# Mutating a nanobody against a Tumebacillus DUF4176 protein

The target was a DUF4176 domain-containing protein from Tumebacillus.

Target sequence: MTQQLETDYLPLGTLVRLHRGTKRLMIYGRCLNKEETGEQFDYVGVPYPEGFINPEKTFVFNHSAIEEIVHLGFTDEEEVIAQELLQRHRKIVLEVPAE

Starting nanobody, numbered sequentially rather than by an antibody scheme: QVQLVESGGGLVQAGGSLRLSCAVSGRTPSNYGLGWFRQAPGKEREFVATILWSLRIKLYADSVKGRFTISRDTAKNMVFLQMNSLKIEDTALYYCAVSEFRSSRYVRNVESVLYWGQGTQVTVSS

Every structure and effect described here came from computational prediction, not from measurement.

## 1. p.Lys58Met

After p.Lys58Met, the binder was predicted to bind more tightly. In CDR2, Lys58 had only grazed the target's Glu6 and Thr7, whereas methionine settled against Thr7. A flexible, uncharged side chain probably suited the threonine's methyl group better. This mutant became the template, the design on which further mutations were made.

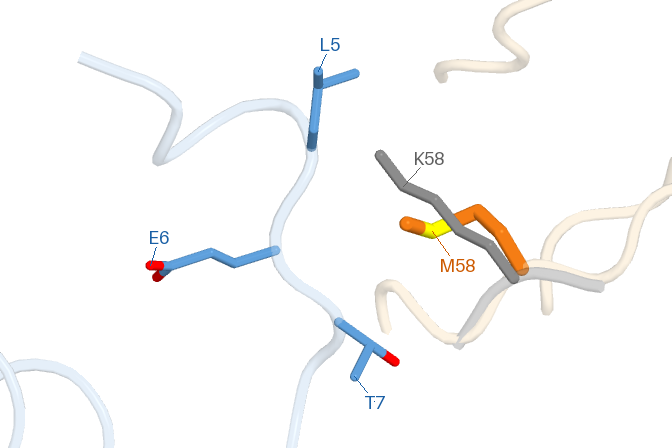
p.Lys58Met beside target Leu5, Glu6 and Thr7, with the old side chain gray, the new one orange and target residues blue. Only one of the repeated predictions is pictured each time, with dashes for its possible hydrogen bonds; only those that persist from model to model count as bonds in the text.

## 2. p.Pro29Arg and p.Arg102Lys

Judged against the template, p.Pro29Arg with p.Arg102Lys conferred improved predicted binding. Neither residue at CDR1 position 29 touched the target consistently, and in CDR3, Lys102 kept arginine's backbone hydrogen bond to target Leu72. The binder's Ser30 gained a hydrogen bond to target Thr75, while its Leu55 lost contact there. Removing proline may have let CDR1 adjust, but neither mutation was tested alone. Both were carried forward.

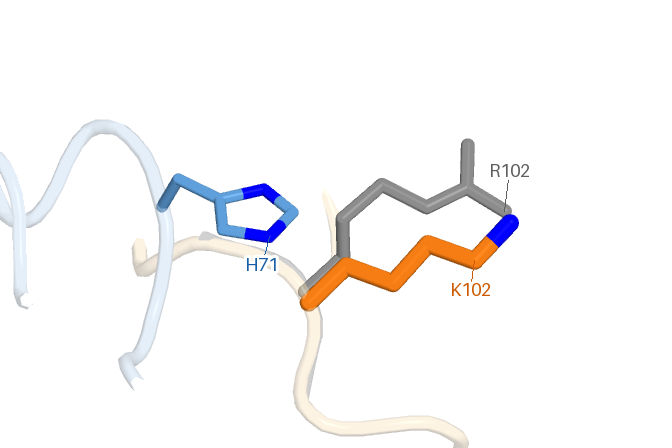
p.Arg102Lys near target His71.

## 3. p.Leu52Trp

The p.Leu52Trp variant was severely impaired in modelled binding. Leu52, in CDR2, had rested on target Leu72, and tryptophan reached Pro11 and Thr75 as well. However, the binder lost hydrogen bonds from Ser30 to Thr75 and from the Arg56 backbone to Thr7. The large ring may have displaced its neighbors, and it was not kept.

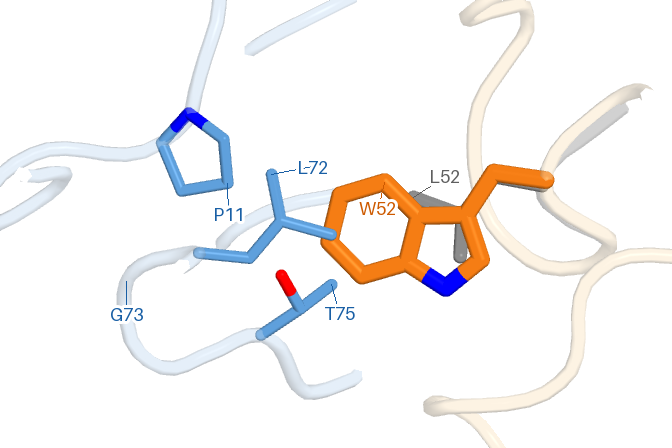
p.Leu52Trp among target Pro11, Leu72, Gly73 and Thr75.

## 4. p.Leu52Phe and p.Leu55Met

Given p.Leu52Phe and p.Leu55Met, the variant was expected to fall far short of the template. Phe52 touched target Thr75 as well as Leu72, and again the binder's Ser30 lost a hydrogen bond to Thr75. Leu55, also in CDR2, had lain against target Asp8, Pro11 and the helix residues Glu79, Val80 and Gln83. Methionine let go of the last two. Either change could have spoiled the fit, and both were dropped.

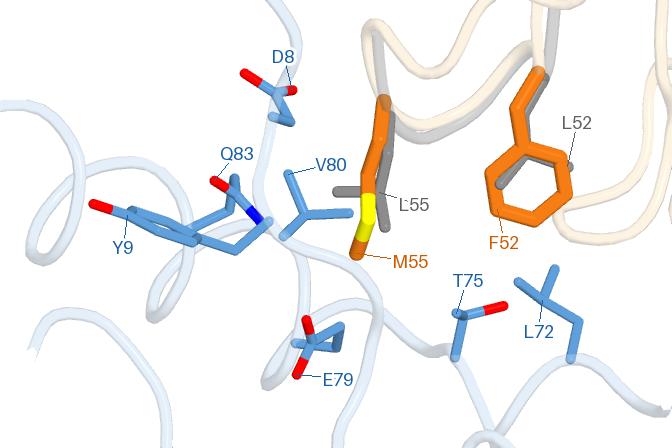
p.Leu52Phe and p.Leu55Met with target Asp8, Leu72, Thr75, Glu79, Val80 and Gln83.

## 5. p.Lys102Ser and p.Ser104His

After p.Lys102Ser and p.Ser104His, the binder was predicted to bind about as before. Both CDR3 positions kept their backbone hydrogen bonds, 102 to target Leu72 and 104 to Ile69. Histidine also preserved serine's side-chain bond to the Ile69 backbone and added contact with Glu68. Reliance on the main chain could explain why such different side chains were tolerated. The template stayed.

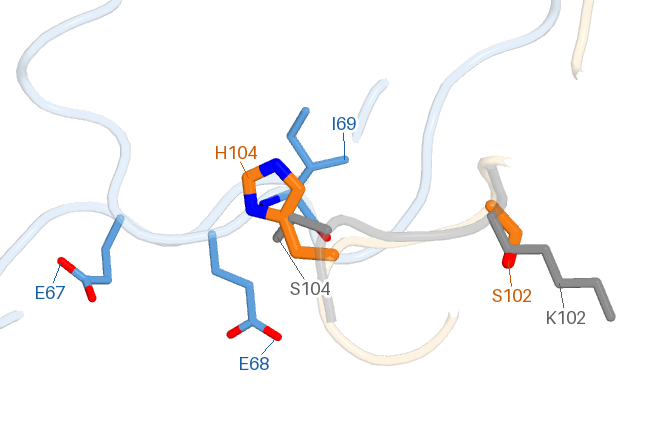
p.Ser104His and p.Lys102Ser, shown with target Glu67, Glu68 and Ile69.

## 6. p.Ser30Leu and p.Ser104Pro

Compared with the template, p.Ser30Leu with p.Ser104Pro greatly diminished predicted binding. The binder could no longer be placed reliably, so any explanation rests on the old contacts. Leucine lacks the hydroxyl with which Ser30 had bonded to target Thr75. Proline has no backbone NH and may have broken the pairing with the target strand at Ile69. Neither was retained.

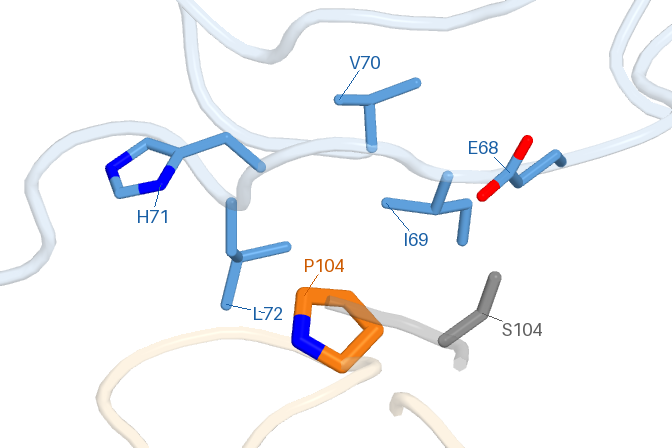
p.Ser104Pro beside the target stretch from Glu68 to Leu72.

## 7. p.Leu52Ile and p.Arg56Asn

In predicted binding, the variant with p.Leu52Ile and p.Arg56Asn was heavily impaired. Ile52 still met target Leu72. Asn56, in CDR2, preserved arginine's hydrogen bonds to target Glu6, Thr7 and Asp8, but a neutral amide could not keep the salt bridge to Asp8. That lost charge pair plausibly contributed, and the mutant was set aside.

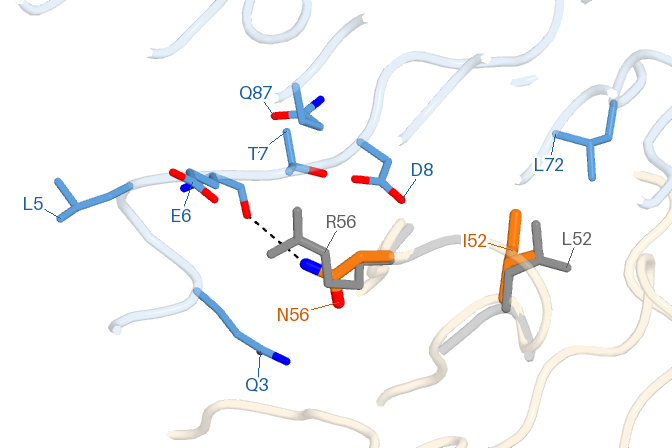
p.Arg56Asn and p.Leu52Ile with target Glu6, Thr7, Asp8 and Leu72.

## 8. p.Leu55Thr and p.Ser104Phe

With p.Leu55Thr and p.Ser104Phe, the variant was expected to bind far less well than the template. No trustworthy arrangement of the complex emerged. Threonine may have been too short and polar to span target Asp8 and the helix as leucine had, while phenylalanine could not supply serine's side-chain bond to target Ile69. Their effects could not be separated, and both were discarded.

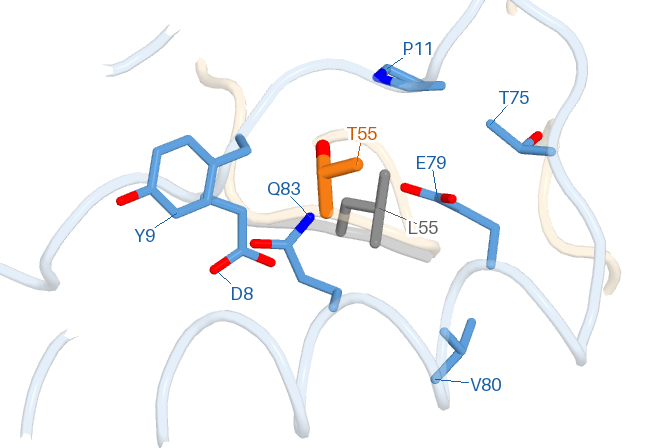
p.Leu55Thr facing target Asp8, Pro11, Glu79, Val80 and Gln83.

## 9. p.Leu52Ile

After p.Leu52Ile alone, the binder was predicted to bind more loosely. Contact with target Leu72 persisted and the binder's Phe101 picked up Ile69, but its Met58 left Thr7. Branching closer to the backbone may have nudged CDR2, so leucine stayed. The loss was smaller than in mutant 7, suggesting that replacing Arg56 had carried its own cost.

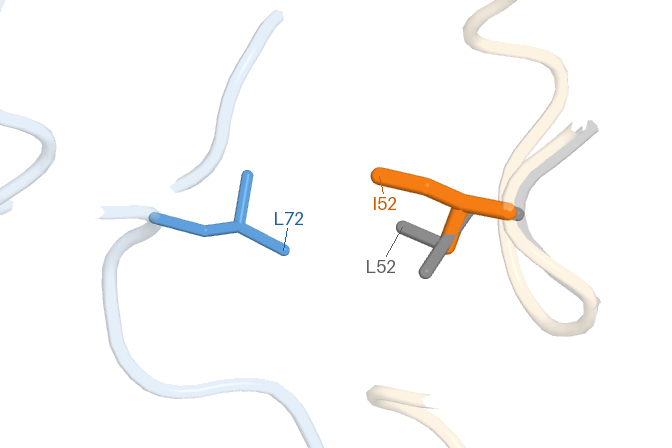
p.Leu52Ile next to target Leu72.

## 10. p.Thr28Ile and p.Ser104Asp

Relative to the template, p.Thr28Ile with p.Ser104Asp improved predicted binding. Position 28, in CDR1, had no lasting target contact before or after. Asp104 kept the backbone pairing with target Ile69 and added contact with Glu68, but gave up serine's side-chain hydrogen bond. The binder's Ser30 also lost its bonds to Thr75, and its Leu55 left Pro11. These contacts did not explain the gain, especially with an acid now beside a glutamate. The pair entered the template.

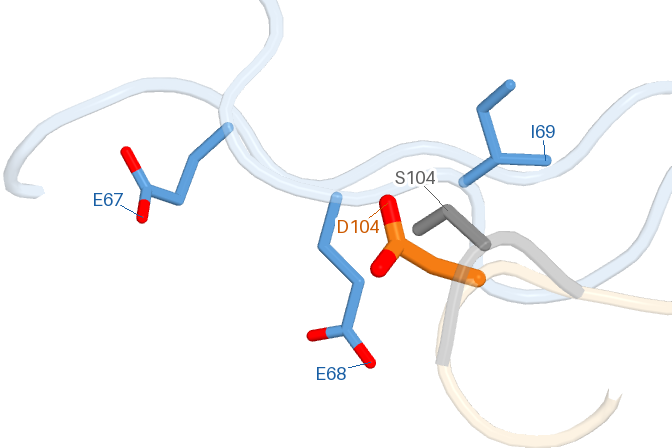
p.Ser104Asp alongside target Glu67, Glu68 and Ile69.

## 11. p.Leu55Asn and p.Phe101Tyr

The variant carrying p.Leu55Asn and p.Phe101Tyr was sharply impaired in computed binding. The binder shifted on the target. Asn55 abandoned Val80 and Gln83 for Thr7, His63 and a hydrogen bond to the Asp8 backbone. In CDR3, Phe101 had leaned on target Leu72, which tyrosine only brushed. The binder's Leu52 lost Leu72 too, and its Arg56 lost backbone bonds to Thr7 and Asp8. Added polarity at two hydrophobic contacts may have unseated the loops, and neither mutation was kept.

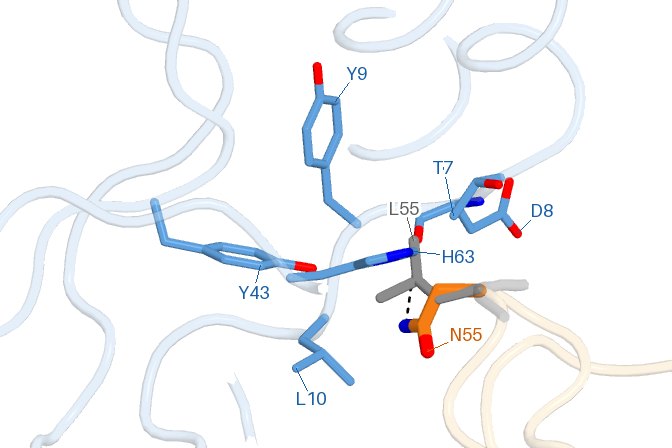
p.Leu55Asn with target Thr7, Asp8 and His63, the old binder laid onto the new pose.

## 12. p.Leu55Phe and p.Met58Tyr

Given p.Leu55Phe and p.Met58Tyr, the variant was expected to fall short of the template. Phe55 held leucine's contacts with target Asp8, Val80 and Gln83 and added Thr75 and Glu79, while Tyr58 stayed on Thr7. The binder's Phe101, however, moved from target Leu72 to Ile69. The rings may have been accommodated at the expense of fit elsewhere, and the template was unchanged.

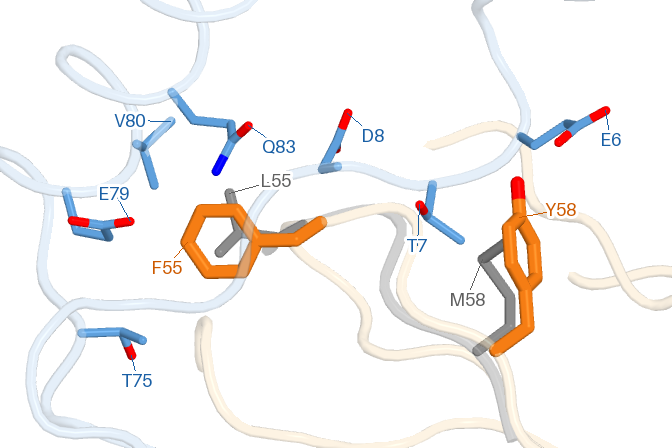
p.Leu55Phe and p.Met58Tyr with target Thr7, Asp8, Thr75, Glu79, Val80 and Gln83.

## 13. p.Ile57Gln

After p.Ile57Gln, the binder was predicted to bind much more loosely. Ile57, in CDR2, had made a hydrophobic contact with target Leu10. Glutamine still touched Leu10 and even added a hydrogen bond to the Asp8 backbone. That bond probably could not repay the cost of stripping water from an amide beside a leucine. Isoleucine remained.

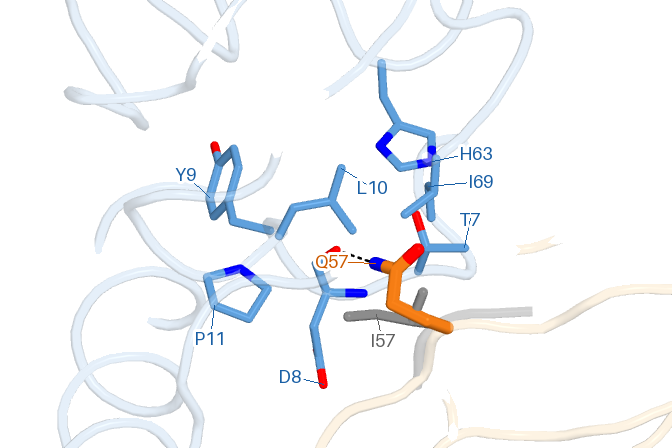
p.Ile57Gln near target Asp8, Tyr9 and Leu10.

## 14. p.Ser54Asn and p.Leu55His

Against the template, p.Ser54Asn with p.Leu55His conferred diminished predicted binding. Asn54 pressed on target Val80, which serine had only skimmed. His55 hydrogen-bonded to Glu79 and touched Pro11, but lost Asp8 and Val80. The binder's Arg56 and Met58 both lost contacts with Thr7, and Arg56 came near the like-charged target Arg90. CDR2 seemed to sit less well overall, and the pair was dropped.

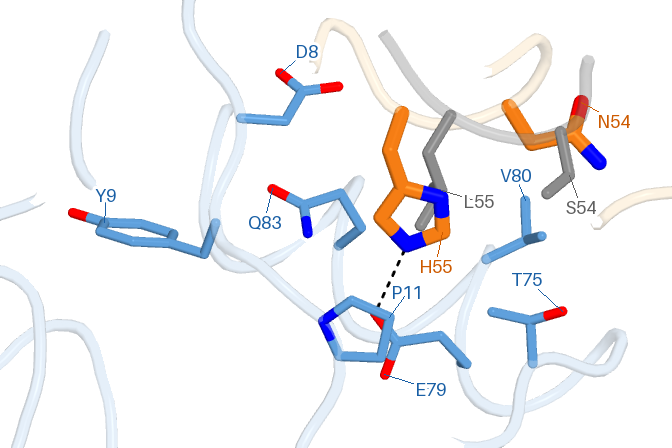
p.Leu55His and p.Ser54Asn with target Asp8, Pro11, Glu79, Val80 and Gln83.

## 15. p.Leu55Val and p.Asp104Thr

The variant with p.Leu55Val and p.Asp104Thr was impaired in modelled binding. Valine kept target Asp8 and Gln83 but no longer reached Val80. Thr104 exchanged contact with target Glu68 for a side-chain bond to the Ile69 backbone, as serine had made. The shorter reach at 55 was the likelier cause, though it was not isolated. Neither change was adopted.

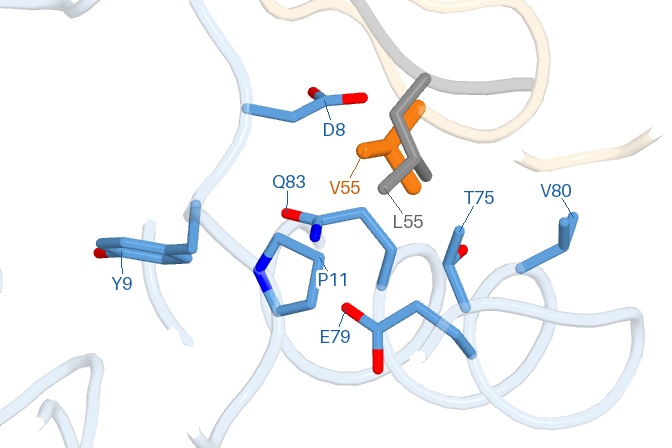
p.Leu55Val opposite target Asp8, Val80 and Gln83.

## 16. p.Lys102Arg and p.Val110Thr

With p.Lys102Arg and p.Val110Thr, the variant was expected to roughly equal the template. The restored arginine made the same backbone bond to target Leu72, and CDR3 position 110 stayed out of regular contact. This hinted that mutant 2 had owed more to p.Pro29Arg than to lysine. The template was retained.

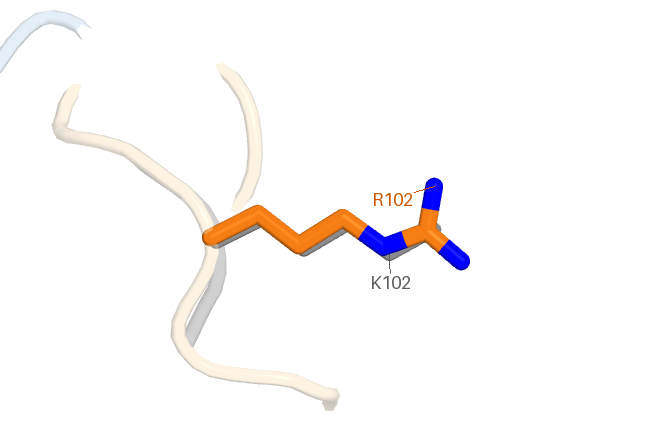
p.Lys102Arg, with no target residue close enough to be drawn.

## 17. p.Leu55Gly and p.Asp104Ser

After p.Leu55Gly and p.Asp104Ser, the binder was predicted to bind far more weakly. Lacking a side chain, Gly55 lost target Val80 and Gln83 and scarcely met Asp8, while the binder's Met58 slipped off Thr7. Ser104 regained its earlier bond to target Ile69. Since serine had served in previous templates, glycine was the stronger suspect. The mutant was set aside.

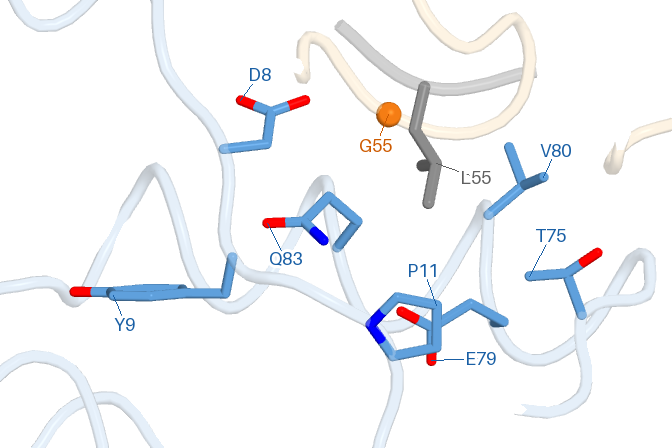
p.Leu55Gly across from target Asp8, Val80 and Gln83.

## 18. p.Leu55Pro

Judged against the template, p.Leu55Pro greatly reduced predicted binding. Proline touched target Asp8 and Pro11 but lost the helix contacts. The binder's Arg56 also lost its salt bridge to Asp8, and its Met58 lost Thr7. The short, rigid ring probably both left a gap and distorted CDR2. Leucine was kept.

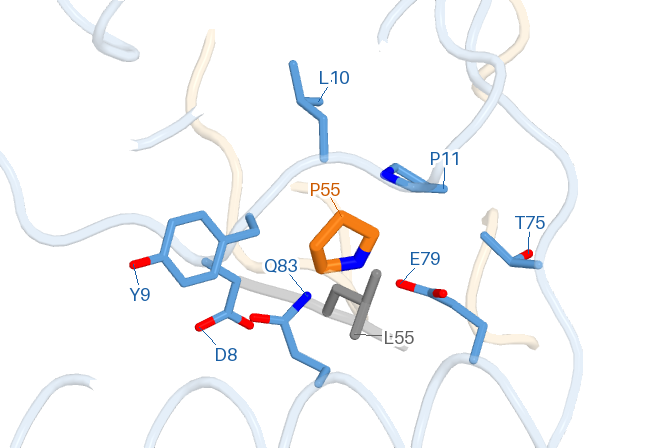
p.Leu55Pro with target Asp8, Pro11 and Gln83.

## 19. p.Asp104Ser and p.Val110Thr

In predicted binding, the variant with p.Asp104Ser and p.Val110Thr was essentially unchanged. Ser104 traded contact with target Glu68 for its side-chain bond to Ile69, and Thr110 made no consistent contact. Aspartate thus looked dispensable, which pointed to glycine for the loss in mutant 17 and, tentatively, to p.Thr28Ile for the gain in mutant 10. The template stood.

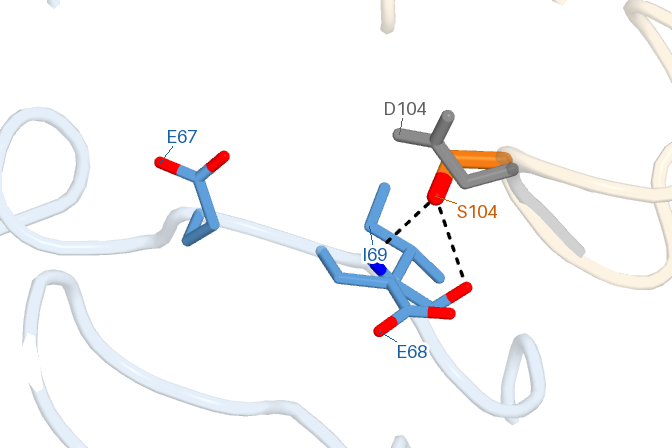
p.Asp104Ser beside target Glu67, Glu68 and Ile69.

## What this target wants from a binder

The best design was mutant 10, carrying p.Thr28Ile, p.Pro29Arg, p.Lys58Met, p.Arg102Lys and p.Ser104Asp. It was predicted to bind far better than the starting nanobody, with a confidently modelled interface.

Final sequence: QVQLVESGGGLVQAGGSLRLSCAVSGRIRSNYGLGWFRQAPGKEREFVATILWSLRIMLYADSVKGRFTISRDTAKNMVFLQMNSLKIEDTALYYCAVSEFKSDRYVRNVESVLYWGQGTQVTVSS

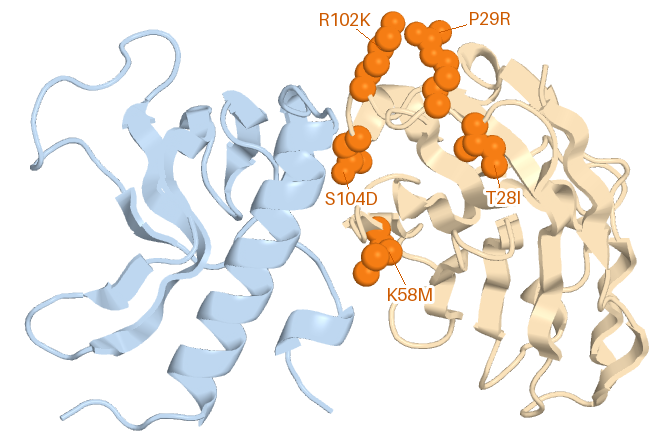
The final complex, with the target pale blue, the binder pale orange and side chains that differ from the start as orange spheres.

The predictions favored medium-sized hydrophobic side chains in the binder's CDR2: Leu52 on target Leu72, Leu55 spanning Asp8, Val80 and Gln83, Ile57 on Leu10, and Met58 on Thr7. Among them, Arg56 supplied backbone hydrogen bonds and a positive charge for target Asp8. Every mutant that replaced Leu52, Leu55, Arg56 or Ile57 fared worse, although many carried a second mutation.

In CDR3, the predictions favored preserving the backbone bonds from binder positions 102 and 104 to target Leu72 and Ile69, where several side chains were tolerated. Phe101 on target Leu72, Ser103 on Val70 and a salt bridge from Arg105 to Glu68 completed this side. Ile28 and Arg29 in CDR1 accompanied gains that direct contacts could not explain.

The models argued against aromatic rings or isoleucine at 52, shorter, bulkier or polar residues at 55, a neutral residue at 56 and a polar one at 57. Proline and phenylalanine at 104 were also suspect, though neither was tested alone. Extra contacts counted for little when they came with a disturbed CDR2.